# Antibody recognition of a Bifidobacterium helix-turn-helix protein

The surface covered by this antibody Fv comprised helices and adjoining loops of a helix-turn-helix domain-containing protein from Bifidobacterium, mixing charged side chains with aliphatic patches. All structures and binding effects described here were computed, not measured.

Target sequence: MTVRNRNNARNSIDRPVMVKIGGIIKQLRKSLTDVNPPTREGFINAGSDLGLPADWITEKSLANIENGLNMPSLRTLYNLSIALQTDTTDLFVKISRAFLNDDKRKPTNGQTKQ

Starting Fv: VH: QVQLTESGPGLVAPSQSLSITCTVSGFSITRSDLHWVRQPPGKGLEWLVVIDIFDDKDYNSALKSRLSISKDNSKSQVFLKMNSLQTDDTAMYYCARMDNDVYWGQGTTLTVSS VL: DIELTQSPATLSVTPGDSVSLSCRASQSIDFVLHWYQQKSHESPRLLIKYANSLMSGIPSRFSGSGSGTDFTLSINSVETEDFGMYFCQQMGRPPVTFGGGTKLEIK

Structure prediction before any mutation:
Amino acid sequence: MTVRNRNNARNSIDRPVMVKIGGIIKQLRKSLTDVNPPTREGFINAGSDLGLPADWITEKSLANIENGLNMPSLRTLYNLSIALQTDTTDLFVKISRAFLNDDKRKPTNGQTKQ
Amino acid sequence: QVQLTESGPGLVAPSQSLSITCTVSGFSITRSDLHWVRQPPGKGLEWLVVIDIFDDKDYNSALKSRLSISKDNSKSQVFLKMNSLQTDDTAMYYCARMDNDVYWGQGTTLTVSS
Amino acid sequence: DIELTQSPATLSVTPGDSVSLSCRASQSIDFVLHWYQQKSHESPRLLIKYANSLMSGIPSRFSGSGSGTDFTLSINSVETEDFGMYFCQQMGRPPVTFGGGTKLEIK
Repeated sequence: MTVRNRNNARNSIDRPVMVKIGGIIKQLRKSLTDVNPPTREGFINAGSDLGLPADWITEKSLANIENGLNMPSLRTLYNLSIALQTDTTDLFVKISRAFLNDDKRKPTNGQTKQ
Repeated sequence: QVQLTESGPGLVAPSQSLSITCTVSGFSITRSDLHWVRQPPGKGLEWLVVIDIFDDKDYNSALKSRLSISKDNSKSQVFLKMNSLQTDDTAMYYCARMDNDVYWGQGTTLTVSS
Repeated sequence: DIELTQSPATLSVTPGDSVSLSCRASQSIDFVLHWYQQKSHESPRLLIKYANSLMSGIPSRFSGSGSGTDFTLSINSVETEDFGMYFCQQMGRPPVTFGGGTKLEIK
């Protein structure tokens, strides 16, 4: 089956960026002191208390993003900035640096060598 | 409530090393990038170094070989070291948080003189 | 590294004048350009973030504009408390750099 493999090089190229983005989001979430309980569910519920829609993110989607398995959509990243209690523009700039730093490095996972 | 306070030796002889501590209150240094900036008397601002939430570092290119930065999250402290001091390293040294709301310390003066 | 060139180096004005301070980047930094004011014996004070976002508590006579490489800080009707140094800072392309500053002084 080659359908999932059509984007292997693209997925390999983006994996380091997704890991960095997920790490940023996870660190910012775990450092919040006013989330109770201090879990992903508690964080998602606190986001709803801050005015986000009830279904703004699922726990599974948040876990996948934090573990570098998915790239967050622009909508999800905006909503995360509210729930993470961080300036939206600062978060987007920090995320953009992950792409900038990745452009300076060789792709990982054996696809290219330099 | 946010406060950054620099403390250092004040006067140091040429060829010696500088160690300055920034003590932070009112926010967690696990959520923000921490910067060092210096200002020679009557001159402009010169950015030195940053340590991010993952302890990754970026340095002033001209000074990189002489600079190091570290932090202790449990003490809310950030440390600057600079080796091989010369008289033109005489400056006010600031620590600063530059993401979300921006905060600067009051600075600490370093004089390099024999 | 990104070089930020501020001009003029010194600007002598009378209170009530309107002025513009220039910051030019050696290559594009998009919108990630901040403006600081520094008065004697004080730490820098952030006026404008991301080229044009006025910080809370900063008088509305301050404004910022520009993108890419050319940026301007404008002060409409300078007041006596506005005299001092003004610095631009870029954080769009590592490493962080500052401009050399513009001194705003009374004529």

Numbering runs sequentially along each chain. Antibody residues are labelled heavy-chain or light-chain, and unlabelled residues belong to the target. Each mutant was built from, and compared with, the incumbent, the best design so far.

## Light-chain Y50S and R93K

Light-chain Tyr50 lay against Thr89, Asp90 and Val93 and hydrogen-bonded to Asp90, while light-chain Arg93 grazed Leu100. Changing them to serine and lysine was predicted to be severely damaging. No reliable complex emerged, perhaps because serine could not cover the ring's footprint.

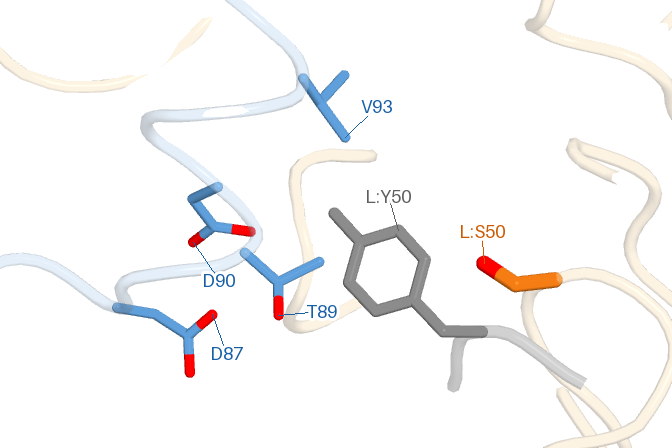
Light-chain Y50S beside Asp87, Thr89, Asp90 and Val93, with old side chains gray, new ones orange and target residues blue. In every panel, a dashed line is a polar contact in that particular model; the text counts only contacts that most of the models share.

## Heavy-chain T30S, D56E and N100G; light-chain K49Y

Heavy-chain Thr30 bonded through its backbone to Gln27, and heavy-chain Asn100 to Thr86, Asp87 and Asp90. Heavy-chain Asp56 and light-chain Lys49 formed salt bridges with Lys20 and Asp90, respectively. The four changes were predicted to be very damaging. The binding mode became uncertain, possibly from losing two polar side chains near Asp90.

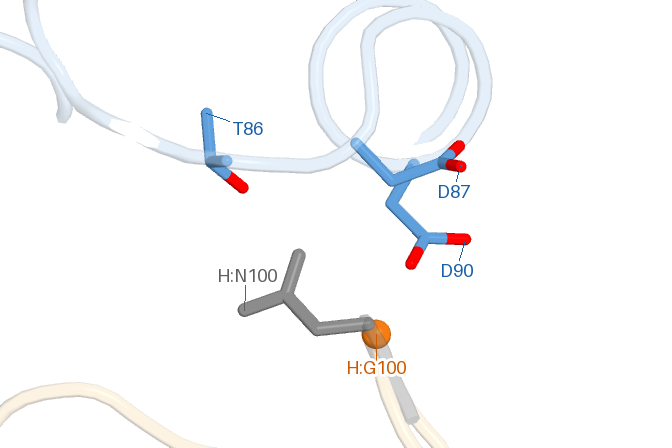
Heavy-chain N100G with Thr86, Asp87 and Asp90.

## Heavy-chain R31L, D52I and I53Y; light-chain P94F

Heavy-chain Arg31 hydrogen-bonded to Ser31 and the backbones of Leu28 and Leu84. Heavy-chain Asp52 skimmed Lys20, heavy-chain Ile53 met Gln27, and light-chain Pro94 met Leu100. Severe damage was predicted for their replacement. The Fv found no dependable placement; leucine's inability to reproduce arginine's bonds was one plausible cause.

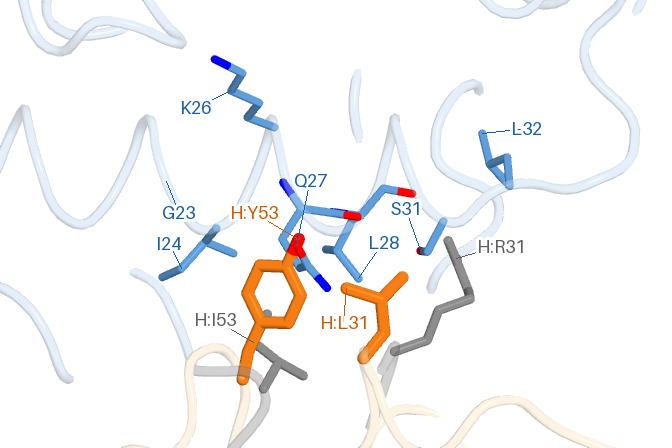
Heavy-chain R31L and I53Y, overlaid on the earlier pose, near Gln27, Leu28 and Ser31.

## Heavy-chain R31F, F54S, D99N and N100K

Besides heavy-chain Arg31 and Asn100, these changes replaced heavy-chain Phe54, which covered Lys20, Gly23, Ile24 and Gln27, and heavy-chain Asp99, which paired with Lys94. The mutant was predicted to be badly damaged. With no trustworthy pose, the presumed losses of packing, charge and hydrogen bonding could not be separated.

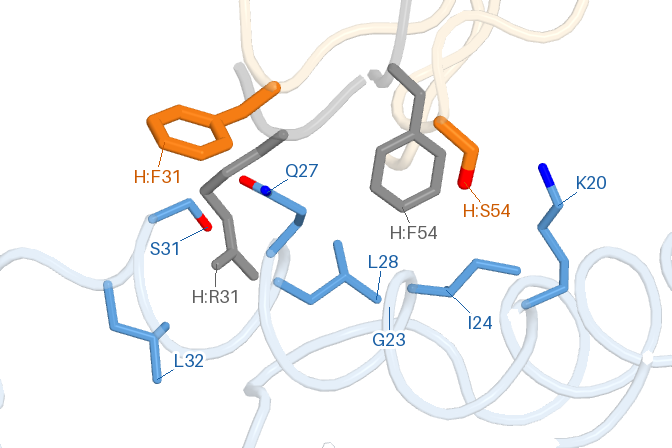
Heavy-chain R31F and F54S near Lys20, Ile24, Gln27 and Leu28.

## Heavy-chain R31T, D52E, I53Y and D56K

These changes affected heavy-chain Arg31 and Ile53, beside Leu28 and Gln27, and both heavy-chain aspartates facing Lys20. The combination was predicted to be highly damaging. No convincing complex formed; threonine was probably too short to replace arginine, and the new lysine may have repelled Lys20.

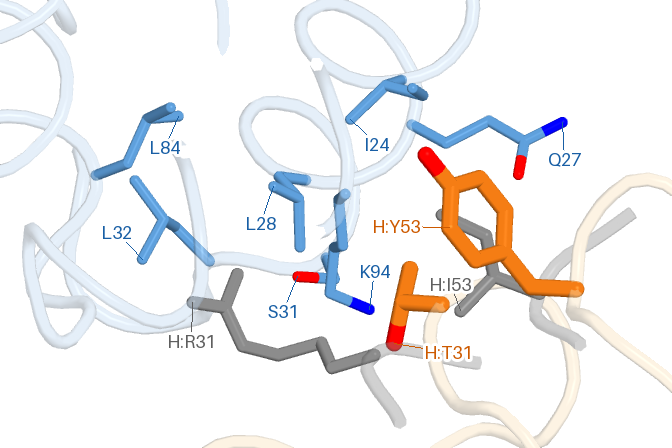
Heavy-chain R31T and I53Y near Ile24, Gln27, Leu28 and Leu84.

## Heavy-chain D52E and D56S

Heavy-chain Asp52, scarcely reaching Lys20, became glutamate, and heavy-chain Asp56, salt-bridged to it, became serine. The pair was predicted to be advantageous and became the incumbent. Heavy-chain Glu52 bridged to both Lys20 and Arg97, probably thanks to its extra methylene, while the serine hydrogen-bonded to Lys20. Heavy-chain Arg31 also gained the Gln85 backbone, and heavy-chain Ile53 reached Ile24.

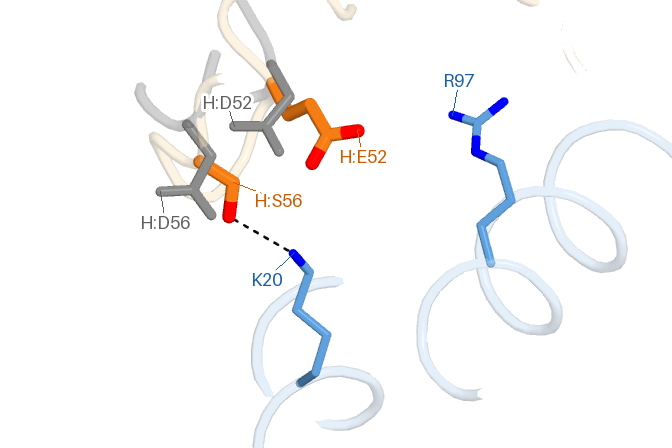
Heavy-chain D52E and D56S with Lys20 and Arg97.

## Heavy-chain D99E; light-chain P94Y

In the new incumbent, heavy-chain Asp99 only brushed Asp90 and Lys94, and light-chain Pro94 rested on Arg97. Changing them to glutamate and tyrosine was predicted to be advantageous, and both were carried forward. The glutamate lay against Asp90 and salt-bridged Lys94; the tyrosine both packed against and hydrogen-bonded to Arg97. Longer reach apparently suited these basic residues, though neither change was tested alone.

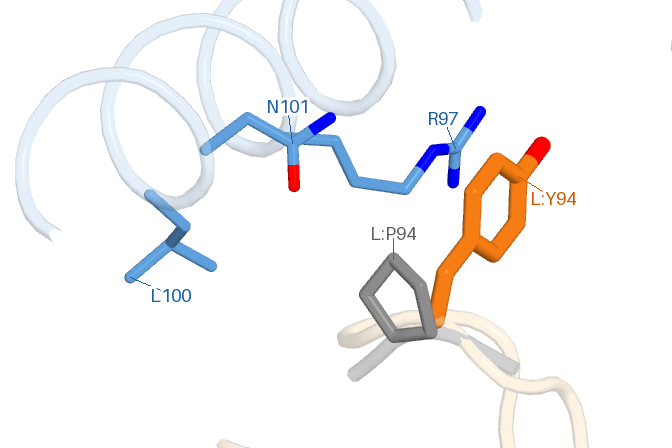
Light-chain P94Y with Arg97, Leu100 and Asn101.

## Heavy-chain S56A and N100Y; light-chain F31Y and Y94D

Heavy-chain Ser56 bonded to Lys20, and heavy-chain Asn100 to Thr86, Asp87 and Asp90. Light-chain Phe31 touched Thr89, and light-chain Tyr94 held Arg97. These changes were predicted to be severely damaging. The pose shifted, the alanine lost Lys20, and heavy-chain Tyr100 traded two hydrogen bonds for packing. Light-chain Asp94 engaged Arg97 and Asn101, but heavy-chain Glu99 now sat near the like-charged Asp90, a probable cost.

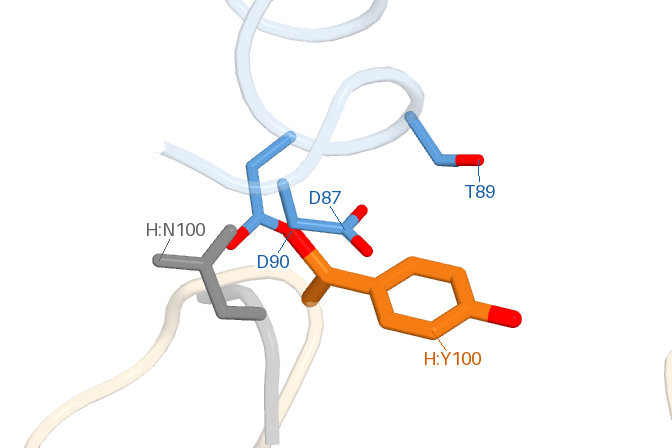
Heavy-chain N100Y with Asp87, Thr89 and Asp90, the old binder overlaid on the new pose.

## Heavy-chain T30A and I53L; light-chain V32E and Y50V

Heavy-chain Thr30 and Ile53 flanked Gln27, while light-chain Val32 and Tyr50 shared Val93. Their replacement was predicted to be plainly damaging. The alanine kept the backbone bond and the leucine added Lys94, but neither new light-chain residue held the target. Uncovering Thr89 and Val93 was the likelier cause.

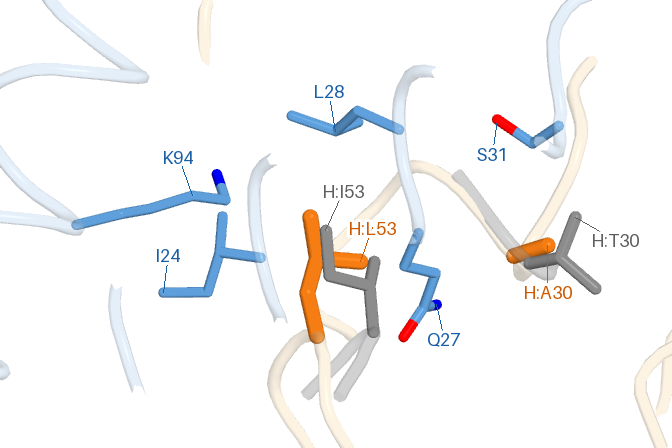
Heavy-chain I53L and T30A near Ile24, Gln27, Leu28 and Lys94.

## Heavy-chain R31K and I53M

Lysine replaced heavy-chain Arg31, bonded to Ser31 and three backbone sites, and methionine replaced heavy-chain Ile53, which touched Ile24, Gln27 and Leu28. Prediction marked the pair as very damaging. Methionine preserved those contacts, whereas lysine merely leaned on Ser31. This suggested that the site needed the guanidinium group's several donors, beyond positive charge alone.

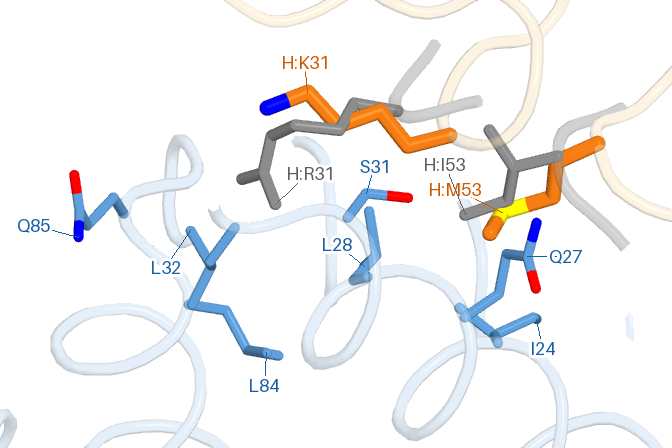
Heavy-chain R31K and I53M near Ile24, Leu28, Ser31, Leu84 and Gln85.

## Heavy-chain N100K; light-chain V32Y, G92F and Y94H

Heavy-chain Asn100 bonded to Thr86, Asp87 and Asp90. Light-chain Val32 met Val93, light-chain Gly92 grazed Arg97 and Leu100, and light-chain Tyr94 held Arg97. Together the changes were predicted to be severely damaging. The light-chain contacts persisted, but the lysine kept only the backbone bond to Asp90, perhaps being too long to bond locally.

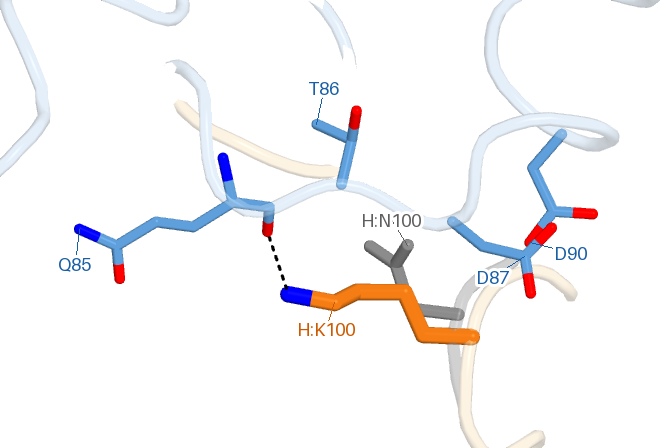
Heavy-chain N100K with Gln85, Thr86, Asp87 and Asp90.

## Heavy-chain I53L, F54L and S56D; light-chain M91A

Heavy-chain Ile53 and Phe54 covered the helix around Ile24, heavy-chain Ser56 bonded to Lys20, and the backbone of light-chain Met91 bonded to Arg97. This set was predicted to be advantageous and gave the next incumbent. The leucines added Lys94 and Gln27, respectively, and the restored aspartate salt-bridged Lys20. Alanine kept the backbone bond, and heavy-chain Asp33 gained a bridge to Arg97. Closer fit and charge pairing may both have contributed.

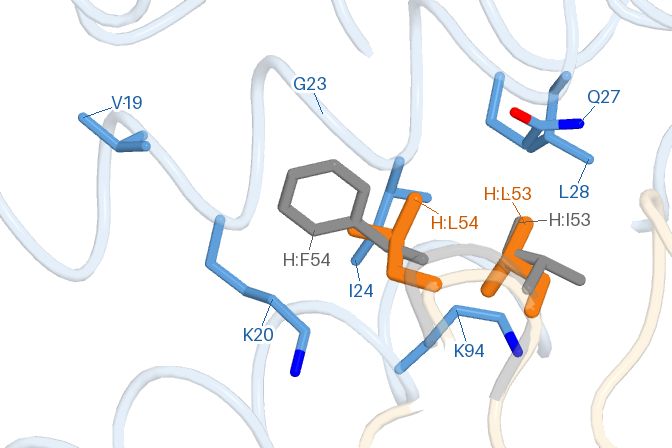
Heavy-chain F54L and I53L near Lys20, Ile24, Gln27, Leu28 and Lys94.

## Heavy-chain N100S and D101P; light-chain A91L and G92F

Heavy-chain Asn100 held its three bonds, while heavy-chain Asp101 had no lasting contact. Light-chain Ala91 bonded to Arg97, and light-chain Gly92 skimmed Leu100. The changes were predicted to be tolerated, without displacing the incumbent. Serine, still small and polar, hydrogen-bonded to Asp90, and phenylalanine covered Leu100. Light-chain Lys49 switched from Asp90 to Asp87 and heavy-chain Asp33 lost Arg97, so gains and losses seemingly balanced.

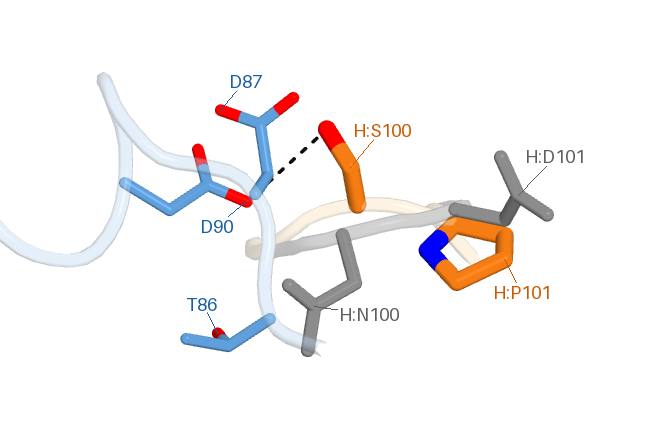
Heavy-chain N100S and D101P with Thr86, Asp87 and Asp90.

## Heavy-chain L53N; light-chain F31A, Y50I and G92E

Heavy-chain Leu53 contacted Ile24, Gln27, Leu28 and Lys94. Light-chain Phe31 and Tyr50 shared Thr89, and light-chain Gly92 lay near Leu100. The prediction was severe damage. Asparagine hardly engaged the helix, alanine lost Thr89, isoleucine retained only Thr89, and glutamate added nothing. Thinner packing in both chains was the probable explanation.

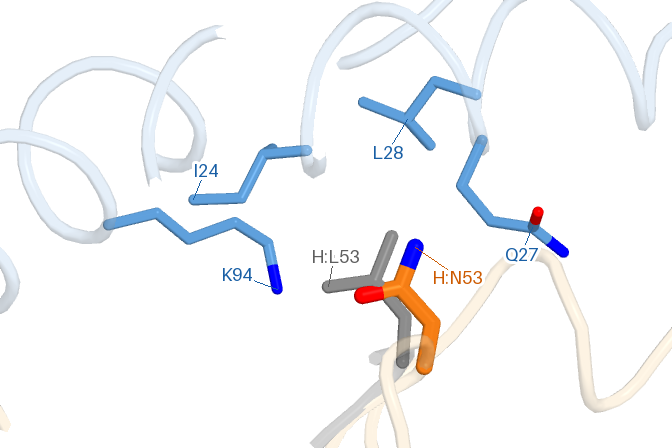
Heavy-chain L53N with Ile24, Gln27, Leu28 and Lys94.

## Heavy-chain M98F; light-chain V96F

Neither heavy-chain Met98 nor light-chain Val96 consistently touched the target. Phenylalanine at both was predicted to be neutral, and the incumbent stayed. The light-chain ring reached Arg97, but heavy-chain Asp33 lost its bridge there, possibly cancelling the gain.

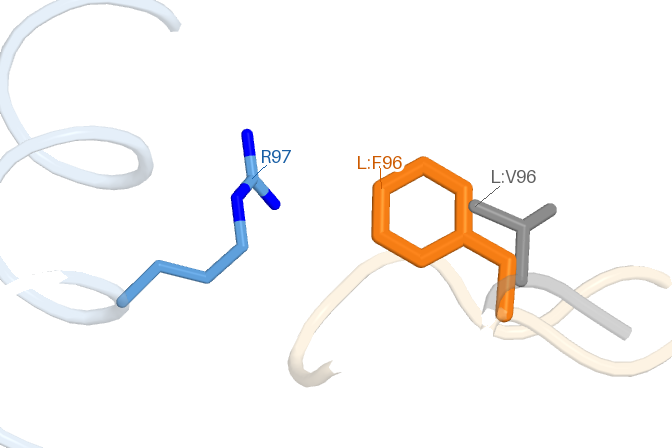
Light-chain V96F with Arg97.

## Heavy-chain R31K; light-chain V32I, Y50W and G92L

Heavy-chain Arg31 supplied its hydrogen-bond network, light-chain Val32 and Tyr50 covered Val93, and light-chain Gly92 bordered Leu100. This combination was predicted to be clearly damaging. Lysine again lost the network, and tryptophan kept the packing without bonding to Asp90. The retained Val93 contact and new packing on Leu100 apparently could not compensate.

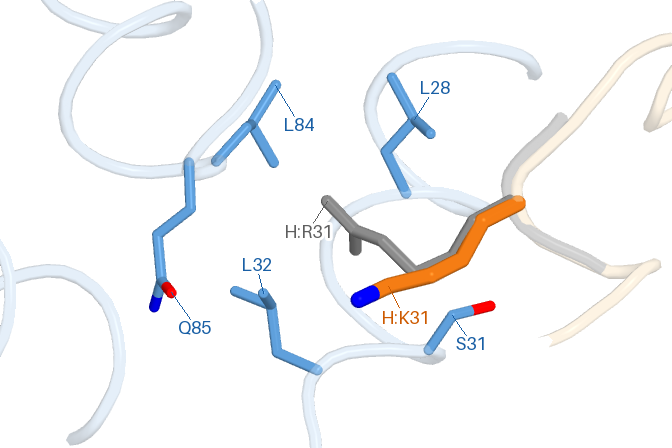
Heavy-chain R31K with Leu28, Ser31, Leu32, Leu84 and Gln85.

## Heavy-chain T30R; light-chain G92Y

Heavy-chain Thr30 bonded to Gln27 through its backbone, and light-chain Gly92 made only glancing contacts. Arginine and tyrosine were predicted to be tolerated but were not adopted. The backbone bond survived and the tyrosine covered Leu100, perhaps offset by heavy-chain Asp33 again losing Arg97.

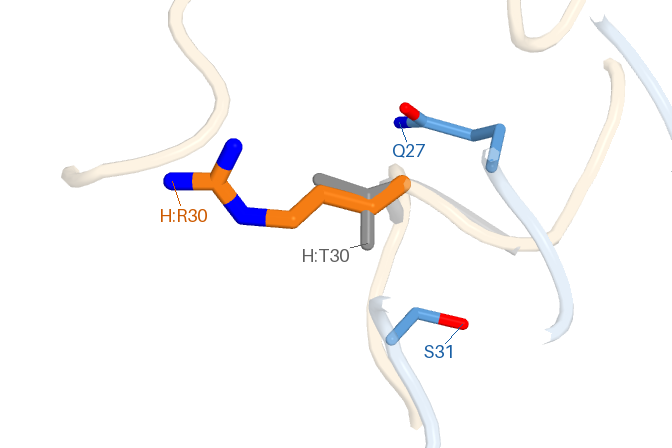
Heavy-chain T30R with Gln27 and Ser31.

## What the target asks of a binder

The best design carried heavy-chain D52E, I53L, F54L and D99E with light-chain M91A and P94Y. Its interface was modelled with confidence, and its predicted binding far surpassed that of the starting Fv.

Final Fv: VH: QVQLTESGPGLVAPSQSLSITCTVSGFSITRSDLHWVRQPPGKGLEWLVVIELLDDKDYNSALKSRLSISKDNSKSQVFLKMNSLQTDDTAMYYCARMENDVYWGQGTTLTVSS VL: DIELTQSPATLSVTPGDSVSLSCRASQSIDFVLHWYQQKSHESPRLLIKYANSLMSGIPSRFSGSGSGTDFTLSINSVETEDFGMYFCQQAGRYPVTFGGGTKLEIK

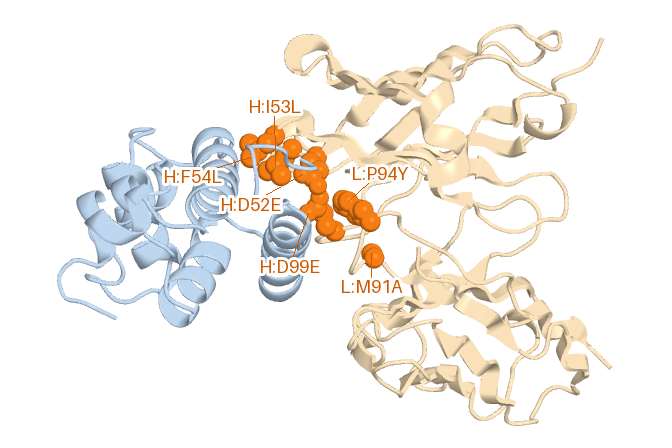
The final complex, with the target pale blue, the binder pale orange and side chains differing from the start as orange spheres.

The predictions favored acidic side chains facing the target's basic ones: heavy-chain Glu52 and Asp56 at Lys20, Glu99 at Lys94, and Asp33 at Lys94 and Arg97. They also favored leucines at heavy-chain 53 and 54 over the Ile24 helix, and tyrosine at light-chain 94 against Arg97.

Heavy-chain 31 appeared to need arginine for the backbones of Leu28, Leu84 and Gln85. Around Asp90, the preferred arrangement was a small polar residue at heavy-chain 100, lysine at light-chain 49 and tyrosine at light-chain 50, with light-chain Phe31 and Val32 covering Thr89 and Val93. Extra bulk near Leu100 brought no net predicted gain.

Since changes always came in groups, these assignments remain inferences. On that basis, the predictions argued against replacing heavy-chain Arg31, even with lysine, putting long or bulky residues at heavy-chain 100, and stripping the packing from Ile24 or Val93.